A tryptophan, flanked by small alanines and a mix of aliphatic and charged side chains, marked the site studied on a signal transduction histidine kinase from Lysobacter. The target sequence, possibly a single domain of that protein, was: MPHRILVVDAHAINRLVIAEQLTALGHAPMCAHDAEQALALFDAGDFDLCVVACRMPGIDGFAFAARVHDLAMARGTAPCPIVGYSNDAALDTALAMQTGMRACMPMPIPSSTLDAVLRSVFHPSARAPRNIAQAELFIATSRKDLREARRCLADGNLVRLRALFHRIKGAALMLGENDLAAACTRGEAGCDDWGPAALDAAIDLIEMQLDAMDPAQVEPSR

The starting design was an 83-residue minibinder: MSKKARYEIKEINGNYGFTFITPSGTKVAFSLDDGENGKISQSSETILFDFLKNSSEEDAAFLKEFIKVMKKLLKERRKEKKS

Modelled complex:
Amino acid sequence: MPHRILVVDAHAINRLVIAEQLTALGHAPMCAHDAEQALALFDAGDFDLCVVACRMPGIDGFAFAARVHDLAMARGTAPCPIVGYSNDAALDTALAMQTGMRACMPMPIPSSTLDAVLRSVFHPSARAPRNIAQAELFIATSRKDLREARRCLADGNLVRLRALFHRIKGAALMLGENDLAAACTRGEAGCDDWGPAALDAAIDLIEMQLDAMDPAQVEPSR
Amino acid sequence: MSKKARYEIKEINGNYGFTFITPSGTKVAFSLDDGENGKISQSSETILFDFLKNSSEEDAAFLKEFIKVMKKLLKERRKEKKS
């Protein structure tokens, strides 16, 4: 079944190459040359995924991802999944995870890498991360997000708290941590009608699951 | 007579089983997948989050205190394995 995929990149050749790769994989790409055009296309229709250059003039890919999330929250809908790509993916992976991107791919993007990332987004399964450094980064950034979540709860800022649960969920799904992602989904929903003690306990349960991760022992294949 | 909140922790074949009774009298039981890592099973996760959805603030605060006990227990077990 083809998916409708928005490609966002200021560089015309990059847009063409990625769109041709996606078409060859059986999907239905549409292109935008900047974040403003991409956001306008979200108003006009639905997409199953957005593939965005992390670095763009004006609104960059990270700011774009944040705006897509905010738009979905305002509409009461699930945000469109976003994957990024970068000439320096190692540097940009931390920012990608912090903004809720599902992956950050290095350029040039092999078609096999693109296909594997798309498959993980469209058909998530329980998988441990294959890279100890990715697992360590996820644990560190998620702990930081949970510390902020406690502050947001203490301040009564449930909008921000919900966004933090959503961000941890996205990163967990990227690493195949499906139980942790499910816990974050429940915490997200709780922001609508739970009291502060219940939300505080939810943060603690998510932290307990995070603390159970051992990056040295996370090996999905044998 | 009002019932007192309490909990029990049992170790069975290297796994922890937890049972608690909240101030309102709600009984909850769950297990960990792997007692050494403290990972909550998916079914136990569902039970605990369903509990929170329907809990009073007093019952939720009790669960939070119980989670502190679980974390301490699992931290001590990890230290024993590392020594």
């Amino acid at each position: 079944m083809p998916h409708r995929i928005l490609v966002v990149d200021a560089h015309a050749i990059n847009r063409l190459v990625i769109a041709e790769q996606l078409t060859a994989l059986g999907h239905a790409p549409m292109c935008a040359h900047d974040a403003e055009q991409a956001l306008a296309l979200f108003d006009a229709g639905d997409f199953d995924l957005c593939v965005v250059a992390c670095r763009m003039p004006g609104i960059d890919g990270f700011a774009f991802a944040a705006r897509v999330h905010d738009l979905a929250m305002a509409r009461g809908t699930a945000p469109c999944p976003i994957v990024g790509y970068s000439n320096d993916a190692a540097l940009d992976t931390a920012l990608a995870m912090q903004t809720g991107m599902r992956a950050c791919m290095p350029m040039p993007i092999p078609s096999s890498t693109l296909d594997a990332v798309l498959r993980s987004v469209f058909h998530p399964s329980a998988r441990a991360p294959r890279n100890i450094a990715q697992a360590e980064l996820f644990i560190a950034t998620s702990r930081k997000d949970l510390r902020e979540a406690r502050r947001c709860l203490a301040d009564g800022n449930l909008v921000r708290l919900r966004a933090l649960f959503h961000r941890i969920k996205g990163a967990a799904l990227m690493l195949g941590e499906n139980d942790l992602a499910a816990a974050c989904t429940r915490g997200e929903a709780g922001c609508d009608d739970w009291g502060p003690a219940a939300l505080d306990a939810a943060i603690d349960l998510i932290e307990m699951q995070l603390d159970a991760m051992d990056p040295a022992q996370v090996e999905p294949s044998r | 007579m009002s019932k007192k909140a309490r909990y029990e922790i049992k170790e069975i074949n290297g796994n922890y089983g937890f049972t608690f009774i909240t101030p309102s009298g709600t009984k909850v039981a769950f297990s960990l997948d792997d007692g050494e890592n403290g990972k909550i099973s998916q079914s136990s996760e569902t039970i605990l989050f369903d509990f929170l959805k329907n809990s009073s603030e007093e019952d939720a605060a009790f669960l939070k205190e119980f989670i502190k006990v679980m974390k301490k227990l699992l931290k001590e077990r990890r230290k024993e394995k590392k020594s």

However plausible, all structures and binding effects described here were computed rather than measured. Each candidate was made from the current lead, initially the starting design, and compared with it. Mutations always refer to the binder, and the residues it touched always belong to the target.

## Candidate 1

The mutations p.Gln42Ala + p.Glu45Leu altered the first helix. Gln42 had grazed the target's Asp179, while Glu45 had sat near that same acid, touching Ala183 and forming a salt bridge with Arg186. The pair strengthened predicted binding and was carried forward.

Both new side chains rested against Asp179, and Leu45 also reached Gln209. Relief of charge repulsion may have outweighed the lost salt bridge, although neither mutation was tested alone.

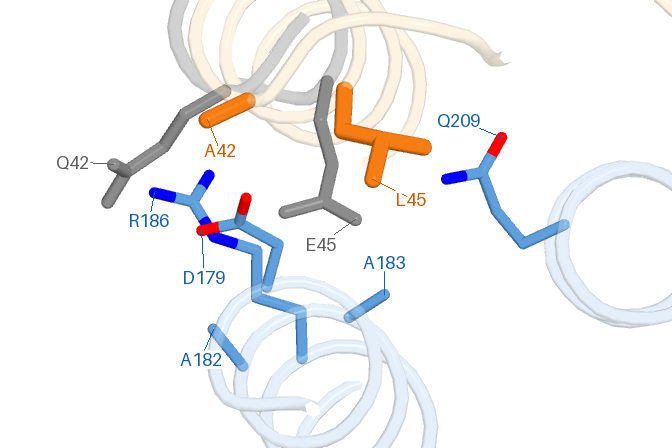
The p.Gln42Ala + p.Glu45Leu sites, with old side chains in gray, new ones in orange, and target residues including Asp179, Arg186 and Gln209 in blue. The close-ups each come from a single predicted structure, whose polar contacts are dashed; a bond that most other predictions lack is treated as absent in the text.

## Candidate 2

In p.Leu48Tyr + p.Leu52Lys, two leucines of the first helix were replaced. Leu48 had touched Leu205, and Leu52 had nestled among Trp194, Ala198, Ala201 and Ala202. The variant's modelled affinity was far lower than that of the current lead.

No reliable bound arrangement emerged. Presumably this nonpolar patch could not accommodate the larger ring, the charge, or both.

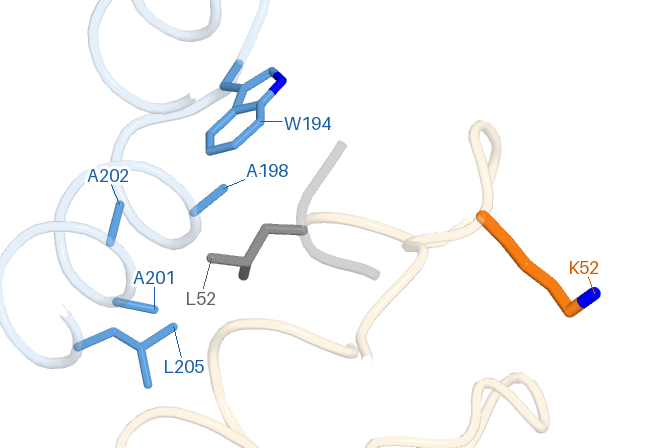
The p.Leu52Lys variant overlaid on the earlier pose, beside target Trp194, Ala198, Ala201 and Ala202.

## Candidate 3

Aromatic rings were introduced by p.Ile40Tyr + p.Leu48Trp. Ile40, in a loop, had touched Met208 and Gln209, with a backbone hydrogen bond to the latter, and Leu48 had lain against Leu205. Binding was predicted to be severely impaired.

The binder again could not be placed with confidence. Both aromatic substitutions at position 48 were consistent with limited space there, but each came with a second mutation.

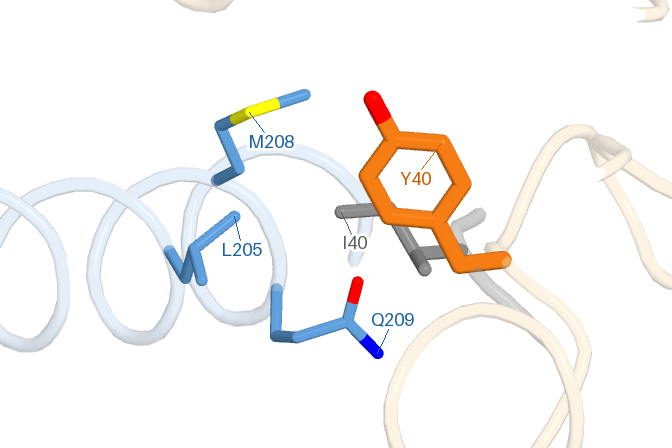
The p.Ile40Tyr variant overlaid on the earlier pose, beside target Leu205, Met208 and Gln209.

## Candidate 4

Next came p.Lys39Ile + p.Ala42Val. The loop residue Lys39 had paired with Glu177 and touched Ala212, and Ala42 had abutted Asp179. The computed verdict was a loss.

The binder shifted, with Ile39 retaining only Ala212 and Val42 adding Ser120. Loss of the salt bridge was a plausible cause, as was the poorer helix propensity of valine.

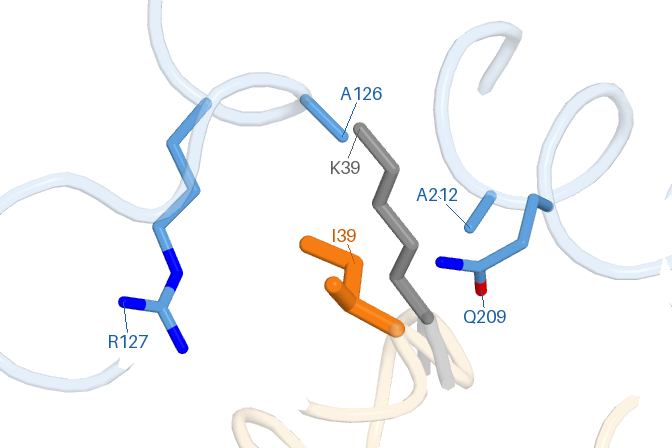
The p.Lys39Ile site with target Ala126, Arg127, Gln209 and Ala212.

## Candidate 5

The binder was changed by p.Glu36Lys + p.Lys71His. Glu36, in a loop, had lacked a lasting partner, whereas Lys71, in the second helix, had bridged to Glu207 and touched Met208 near the like-charged Arg150. The predicted outcome was a decline.

In a shifted pose, His71 kept Met208 and hydrogen-bonded to Asp211, while Lys36 remained unengaged. The new bond may have been a poor substitute for the salt bridge.

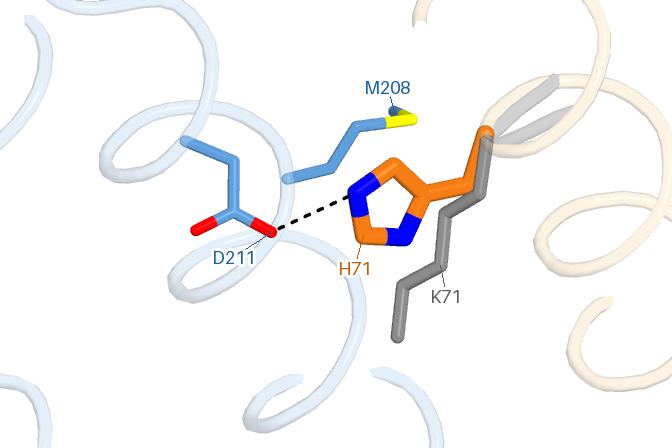
The p.Lys71His site with target Met208 and Asp211.

## Candidate 6

Before p.Leu45Phe + p.Ser55Glu, Leu45 had contacted Asp179 and Gln209, and the loop residue Ser55 had brushed Ala198. These mutations greatly weakened modelled binding.

Phe45 additionally reached Ala183 and Leu205, Glu55 found no stable partner, and the binder moved. The ring may have gained its contacts by displacing the helix from a better position.

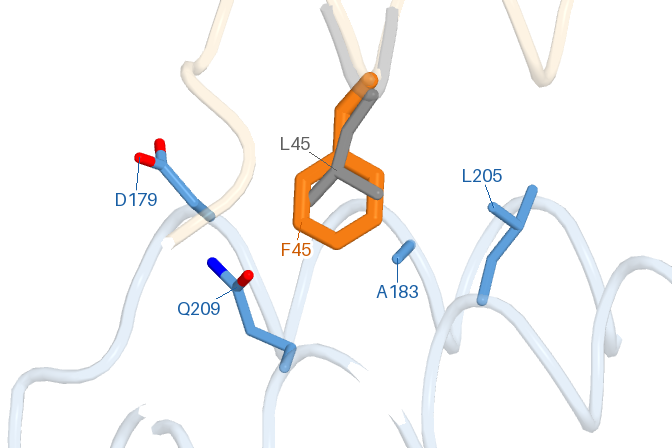
The p.Leu45Phe site with target Asp179, Ala183, Leu205 and Gln209.

## Candidate 7

One residue in each helix was changed by p.Lys53Ala + p.Met70Ile. Lys53 had lain against Trp194, and Met70 against Met208. Predicted affinity was higher, and this variant became the current lead.

Ala53 still touched Trp194, Ile70 only skimmed Met208, and the binder's Phe49 gained a backbone hydrogen bond to Arg186. Removing a positive charge near that arginine may have helped, though a contribution from Ile70 could not be excluded.

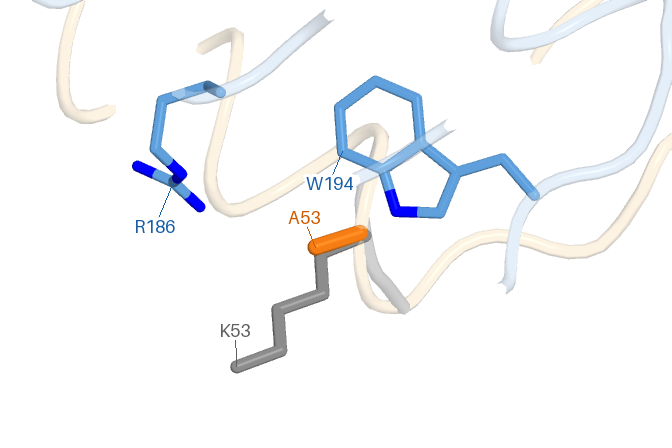
The p.Lys53Ala site with target Arg186 and Trp194.

## Candidate 8

The pair p.Asp50Glu + p.Ala61Pro also spanned both helices. Asp50 had formed a salt bridge with Arg186, and Ala61 had lightly touched Ala197. By the predictions, these mutations impaired binding.

Glu50 kept the bridge and hydrogen-bonded to Thr113, but the pose changed, separating binder Ile40 from Met208 and binder Leu45 from Asp179. Pro61 made no lasting contact and, lacking an amide hydrogen, may have distorted the second helix.

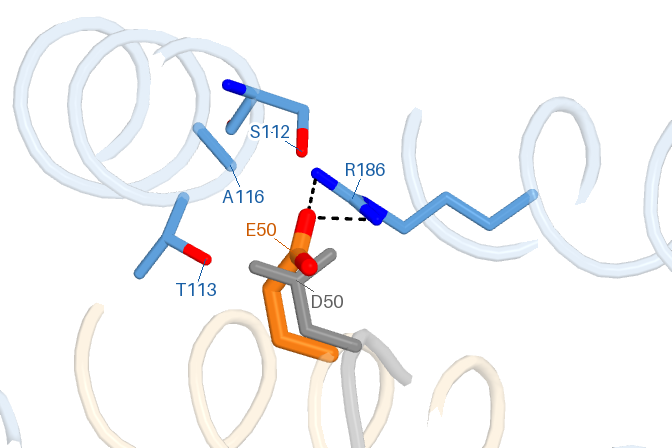
The p.Asp50Glu site with target Ser112, Thr113, Ala116 and Arg186.

## Candidate 9

Four helical positions changed in p.Thr46Ser + p.Ala53Glu + p.Lys64Ala + p.Ile67Leu. Thr46 had grazed Arg186, Ala53 had touched Trp194, and Lys64 had bridged to Asp200 and Asp204 near the like-charged Arg150. Ile67 had covered Ala201, Asp204, Leu205 and Met208. The computed verdict was a gain, and all four were retained.

Ser46 hydrogen-bonded to Ser112 and Thr113, and Glu53 paired with Arg186 while keeping Trp194. Ala64 settled against Ala201, and Leu67 preserved its predecessor's contacts. In the binder's strands, Ile12 gained Ala94 and Gln98, and Asn15 gained Met97. The broader interface and new polar bonds plausibly outweighed the lost bridges, but no single mutation could be credited.

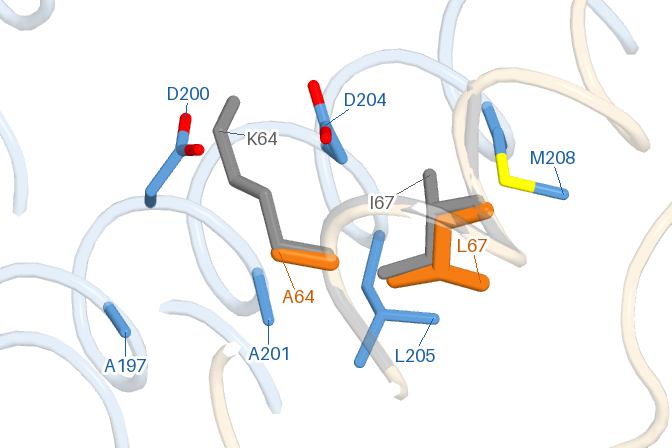
The p.Lys64Ala + p.Ile67Leu sites with target Asp200, Ala201, Asp204, Leu205 and Met208.

## Candidate 10

The next change was p.Ile12Asp + p.Arg78Lys. Ile12, in the first strand, had contacted Ala94, Met97 and Gln98, and Arg78, in the second helix, had touched Asp211. The result was a decline in predicted binding.

Lys78 hydrogen-bonded to Gln217, but Asp12 disengaged, and neighbouring strands lost contacts with Met97 and Ala90. A carboxylate probably suited this largely nonpolar surface poorly.

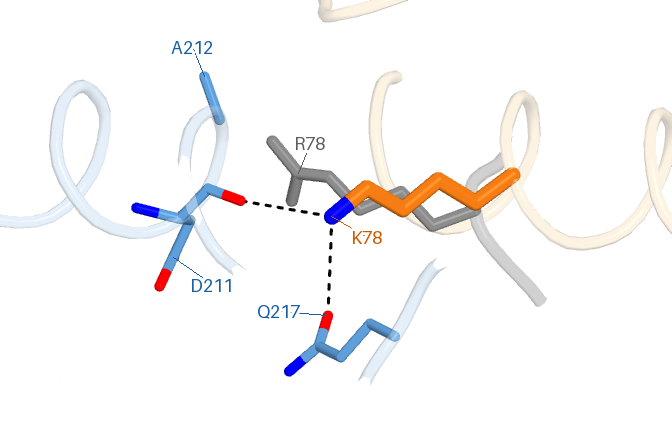
The p.Arg78Lys site with target Asp211, Ala212 and Gln217.

## Candidate 11

Two conservative loop mutations, p.Asn37Gln + p.Ile40Leu, followed. Asn37 had touched Ala212, and Ile40 had lain against Met208 with its backbone bonded to Gln209. Together they weakened predicted binding.

Gln37 only brushed Ala212 and Gln217. Leu40 kept both partners, but the binder's Leu67 lost Met208, suggesting subtly disturbed packing around that methionine.

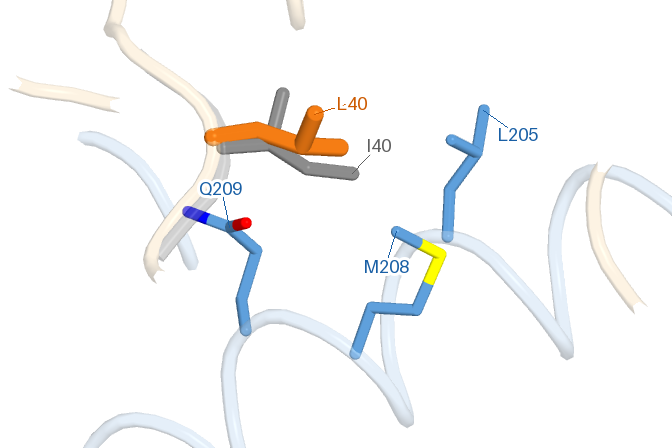
The p.Ile40Leu site with target Leu205, Met208 and Gln209.

## Candidate 12

The mutations p.Thr26Lys + p.Lys82Arg lay in the third strand and second helix, at positions without persistent target contacts. Modelled affinity was about the same, so the current lead stood.

Lys26 stayed free, while Arg82 hydrogen-bonded to the backbone of Ala216. This peripheral bond apparently added little.

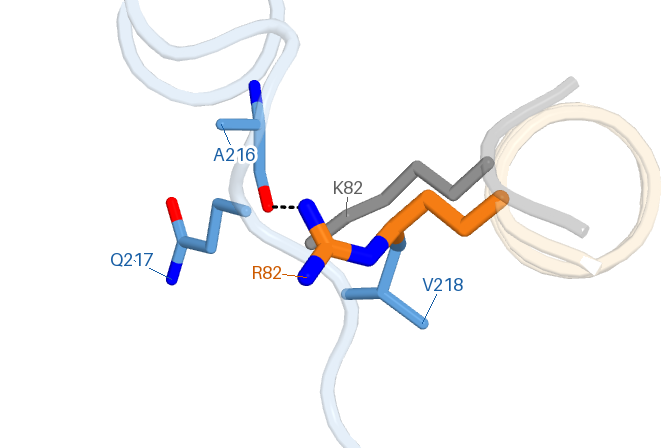
The p.Lys82Arg site with target Ala216, Gln217 and Val218.

## Candidate 13

Two earlier mutations were recombined as p.Asn37Gln + p.Lys82Arg. Asn37 had rested on Ala212, and Lys82 had been unengaged. The pair made essentially no difference to predicted binding and was not retained.

Gln37 merely grazed Ala212, and Arg82 held no partner. Close contact at position 37 therefore seemed dispensable while Ile40 remained.

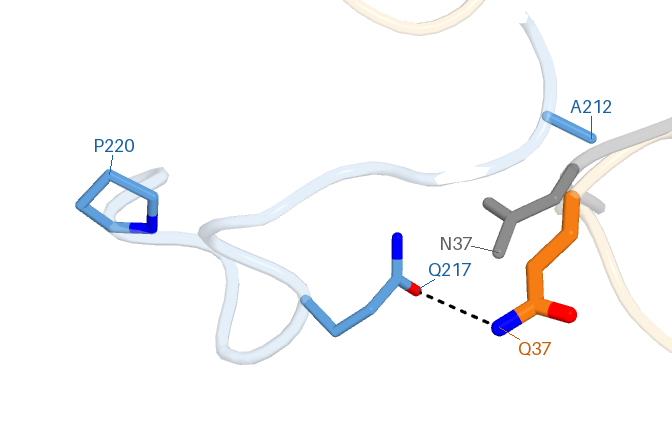
The p.Asn37Gln site with target Ala212, Gln217 and Pro220.

## Candidate 14

The complementary pairing was p.Ile40Leu + p.Lys82Arg. Ile40 had engaged Met208 and Gln209, whereas Lys82 had lacked a partner. The computed verdict was neutral, leaving the current lead in place.

Leu40 preserved both interactions, and Arg82 touched Pro220. Since each loop mutation was tolerated alongside Arg82, the decline in candidate 11 probably arose from their combination.

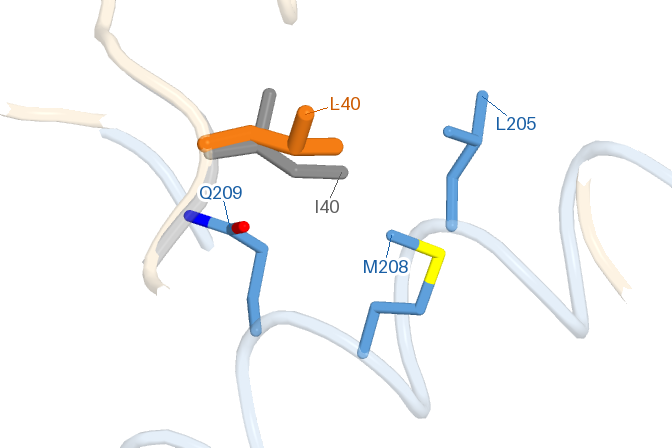
The p.Ile40Leu site beside target Leu205, Met208 and Gln209.

## Candidate 15

The binder then received p.Ala29Phe + p.Ile47Leu. Ala29, in the third strand, had fitted against Ala90 and Thr93, and Ile47, in the first helix, against Pro106 and Thr113. The modelled outcome was a decline.

Phe29 instead met Ala78 and Pro79, Leu47 only skimmed Gln98, and the binder's Ser46 lost its bonds to the target backbone. Either the ring's bulk or the altered branching could have unsettled this side of the interface.

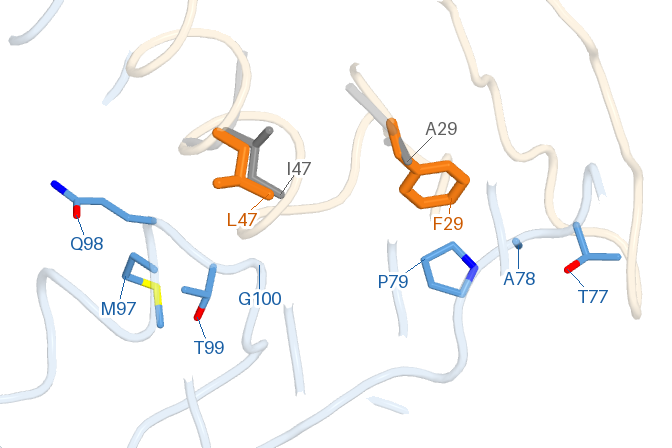
The p.Ala29Phe + p.Ile47Leu sites with target Ala78, Pro79, Met97 and Gln98.

## Candidate 16

Before p.Leu45Tyr + p.Lys68Arg, Leu45 had touched Gln209, and Lys68, in the second helix, had bridged to Asp200 and Asp204. These mutations weakened computed binding.

Tyr45 added Leu205, but Arg68 retained only a glancing contact with Asp200, and the binder's Ile40 lost its backbone bond to Gln209. The missing salt bridges offered one explanation, and crowding by a ring at position 45, as suspected with phenylalanine, offered another.

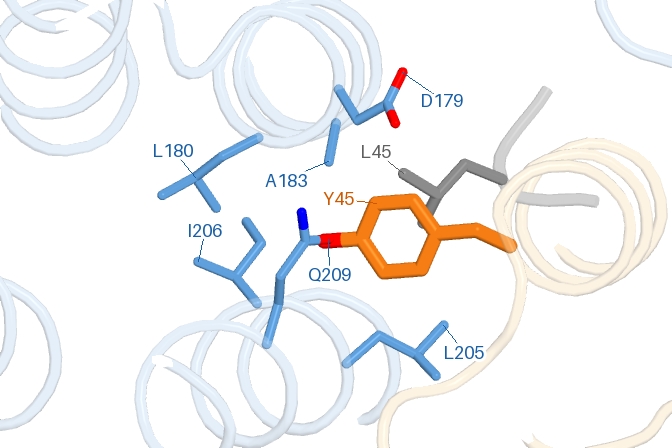
The p.Leu45Tyr site with target Asp179, Ala183, Leu205 and Gln209.

## Candidate 17

The pair p.Lys39Glu + p.Phe49Gly reversed a loop charge and removed a ring from the first helix. Lys39 had touched Ala212, while Phe49 had sat among Ala183, Arg186, Trp194, Ala202 and Leu205. Predicted affinity was far lower than that of the current lead.

Glu39 kept Ala212 and hydrogen-bonded to Gln209, but Gly49 offered only a backbone bond to Arg186. Emptying the pocket probably dominated, perhaps compounded by glycine's tendency to destabilize helices.

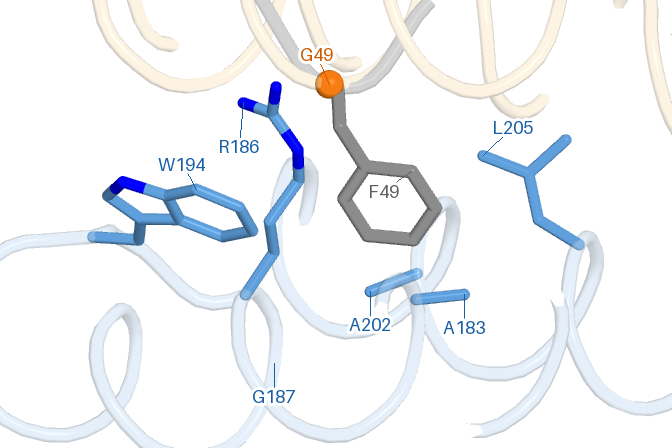
The p.Phe49Gly site with target Ala183, Arg186, Trp194, Ala202 and Leu205.

## Candidate 18

This candidate combined p.Tyr16Trp + p.Glu53Phe + p.Glu57Ser + p.Ile70Val. Tyr16, in the second strand, had brushed Met97, and Glu53 had engaged Arg186 and Trp194. In the second helix, Glu57 had lain along Gly195, Pro196 and Ala197, bonding to the Ala197 backbone, and Ile70 had touched Met208. The set was predicted to impair binding greatly.

Phe53 kept Trp194 without the salt bridge, Ser57 scarcely reached Ala197, and Val70 retained Met208. The binder shifted, Trp16 found no partner, and other strand contacts were lost. Removing two polar anchors was a likely cause, although the four effects could not be separated.

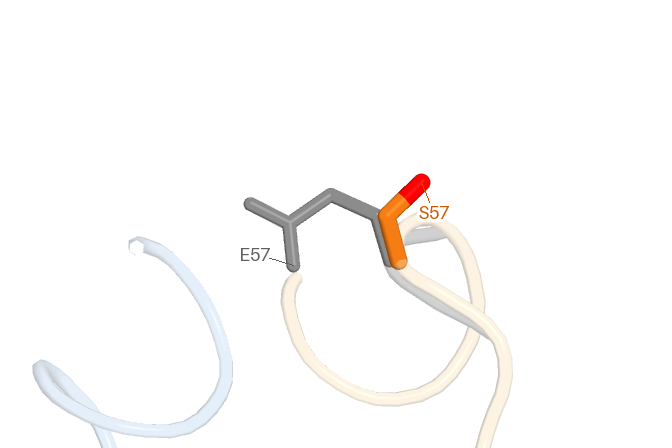
The p.Glu57Ser site, with the old binder overlaid on the new pose.

## The resulting design

Candidate 9 was the best design overall, with predicted binding far better than at the start. Relative to that starting point it carried p.Gln42Ala + p.Glu45Leu + p.Thr46Ser + p.Lys53Glu + p.Lys64Ala + p.Ile67Leu + p.Met70Ile, and its interface was modelled with confidence.

Its sequence was: MSKKARYEIKEINGNYGFTFITPSGTKVAFSLDDGENGKISASSLSILFDFLENSSEEDAAFLAEFLKVIKKLLKERRKEKKS

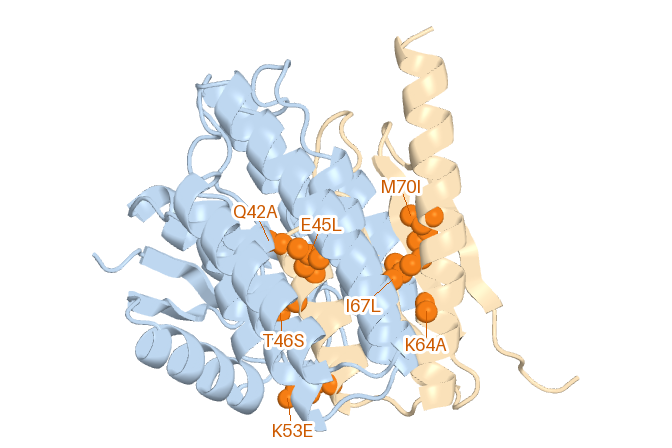
The final complex, with the target in pale blue, the binder in pale orange, and side chains differing from the start as orange spheres.

Because mutations always came in groups, the preferences at individual positions remained inferences. The predictions favored a hydrophobic core in which the binder's Phe49 filled the pocket beside target Trp194, while aliphatic residues at binder positions 40, 48, 52 and 67 covered the target helix from Ala198 to Met208. Leucine at 45 and alanine at 42 and 64 suited the margins. Isoleucine at 12 and a small side chain at 29 extended the interface over the target's Ala90 to Gln98, with isoleucine at 47 against Pro106.

Around this core, the predictions favored matched polar groups on the binder: serine at 46 for Ser112 and Thr113, acids at 50 and 53 for Arg186, glutamate at 57 for the Ala197 backbone, and lysines at 68 and 71 for Asp200, Asp204 and Glu207. They disfavored designs with aromatic rings at binder positions 29, 40, 45 or 48, charges at 12 or 52, proline within the second helix, or no ring at 49.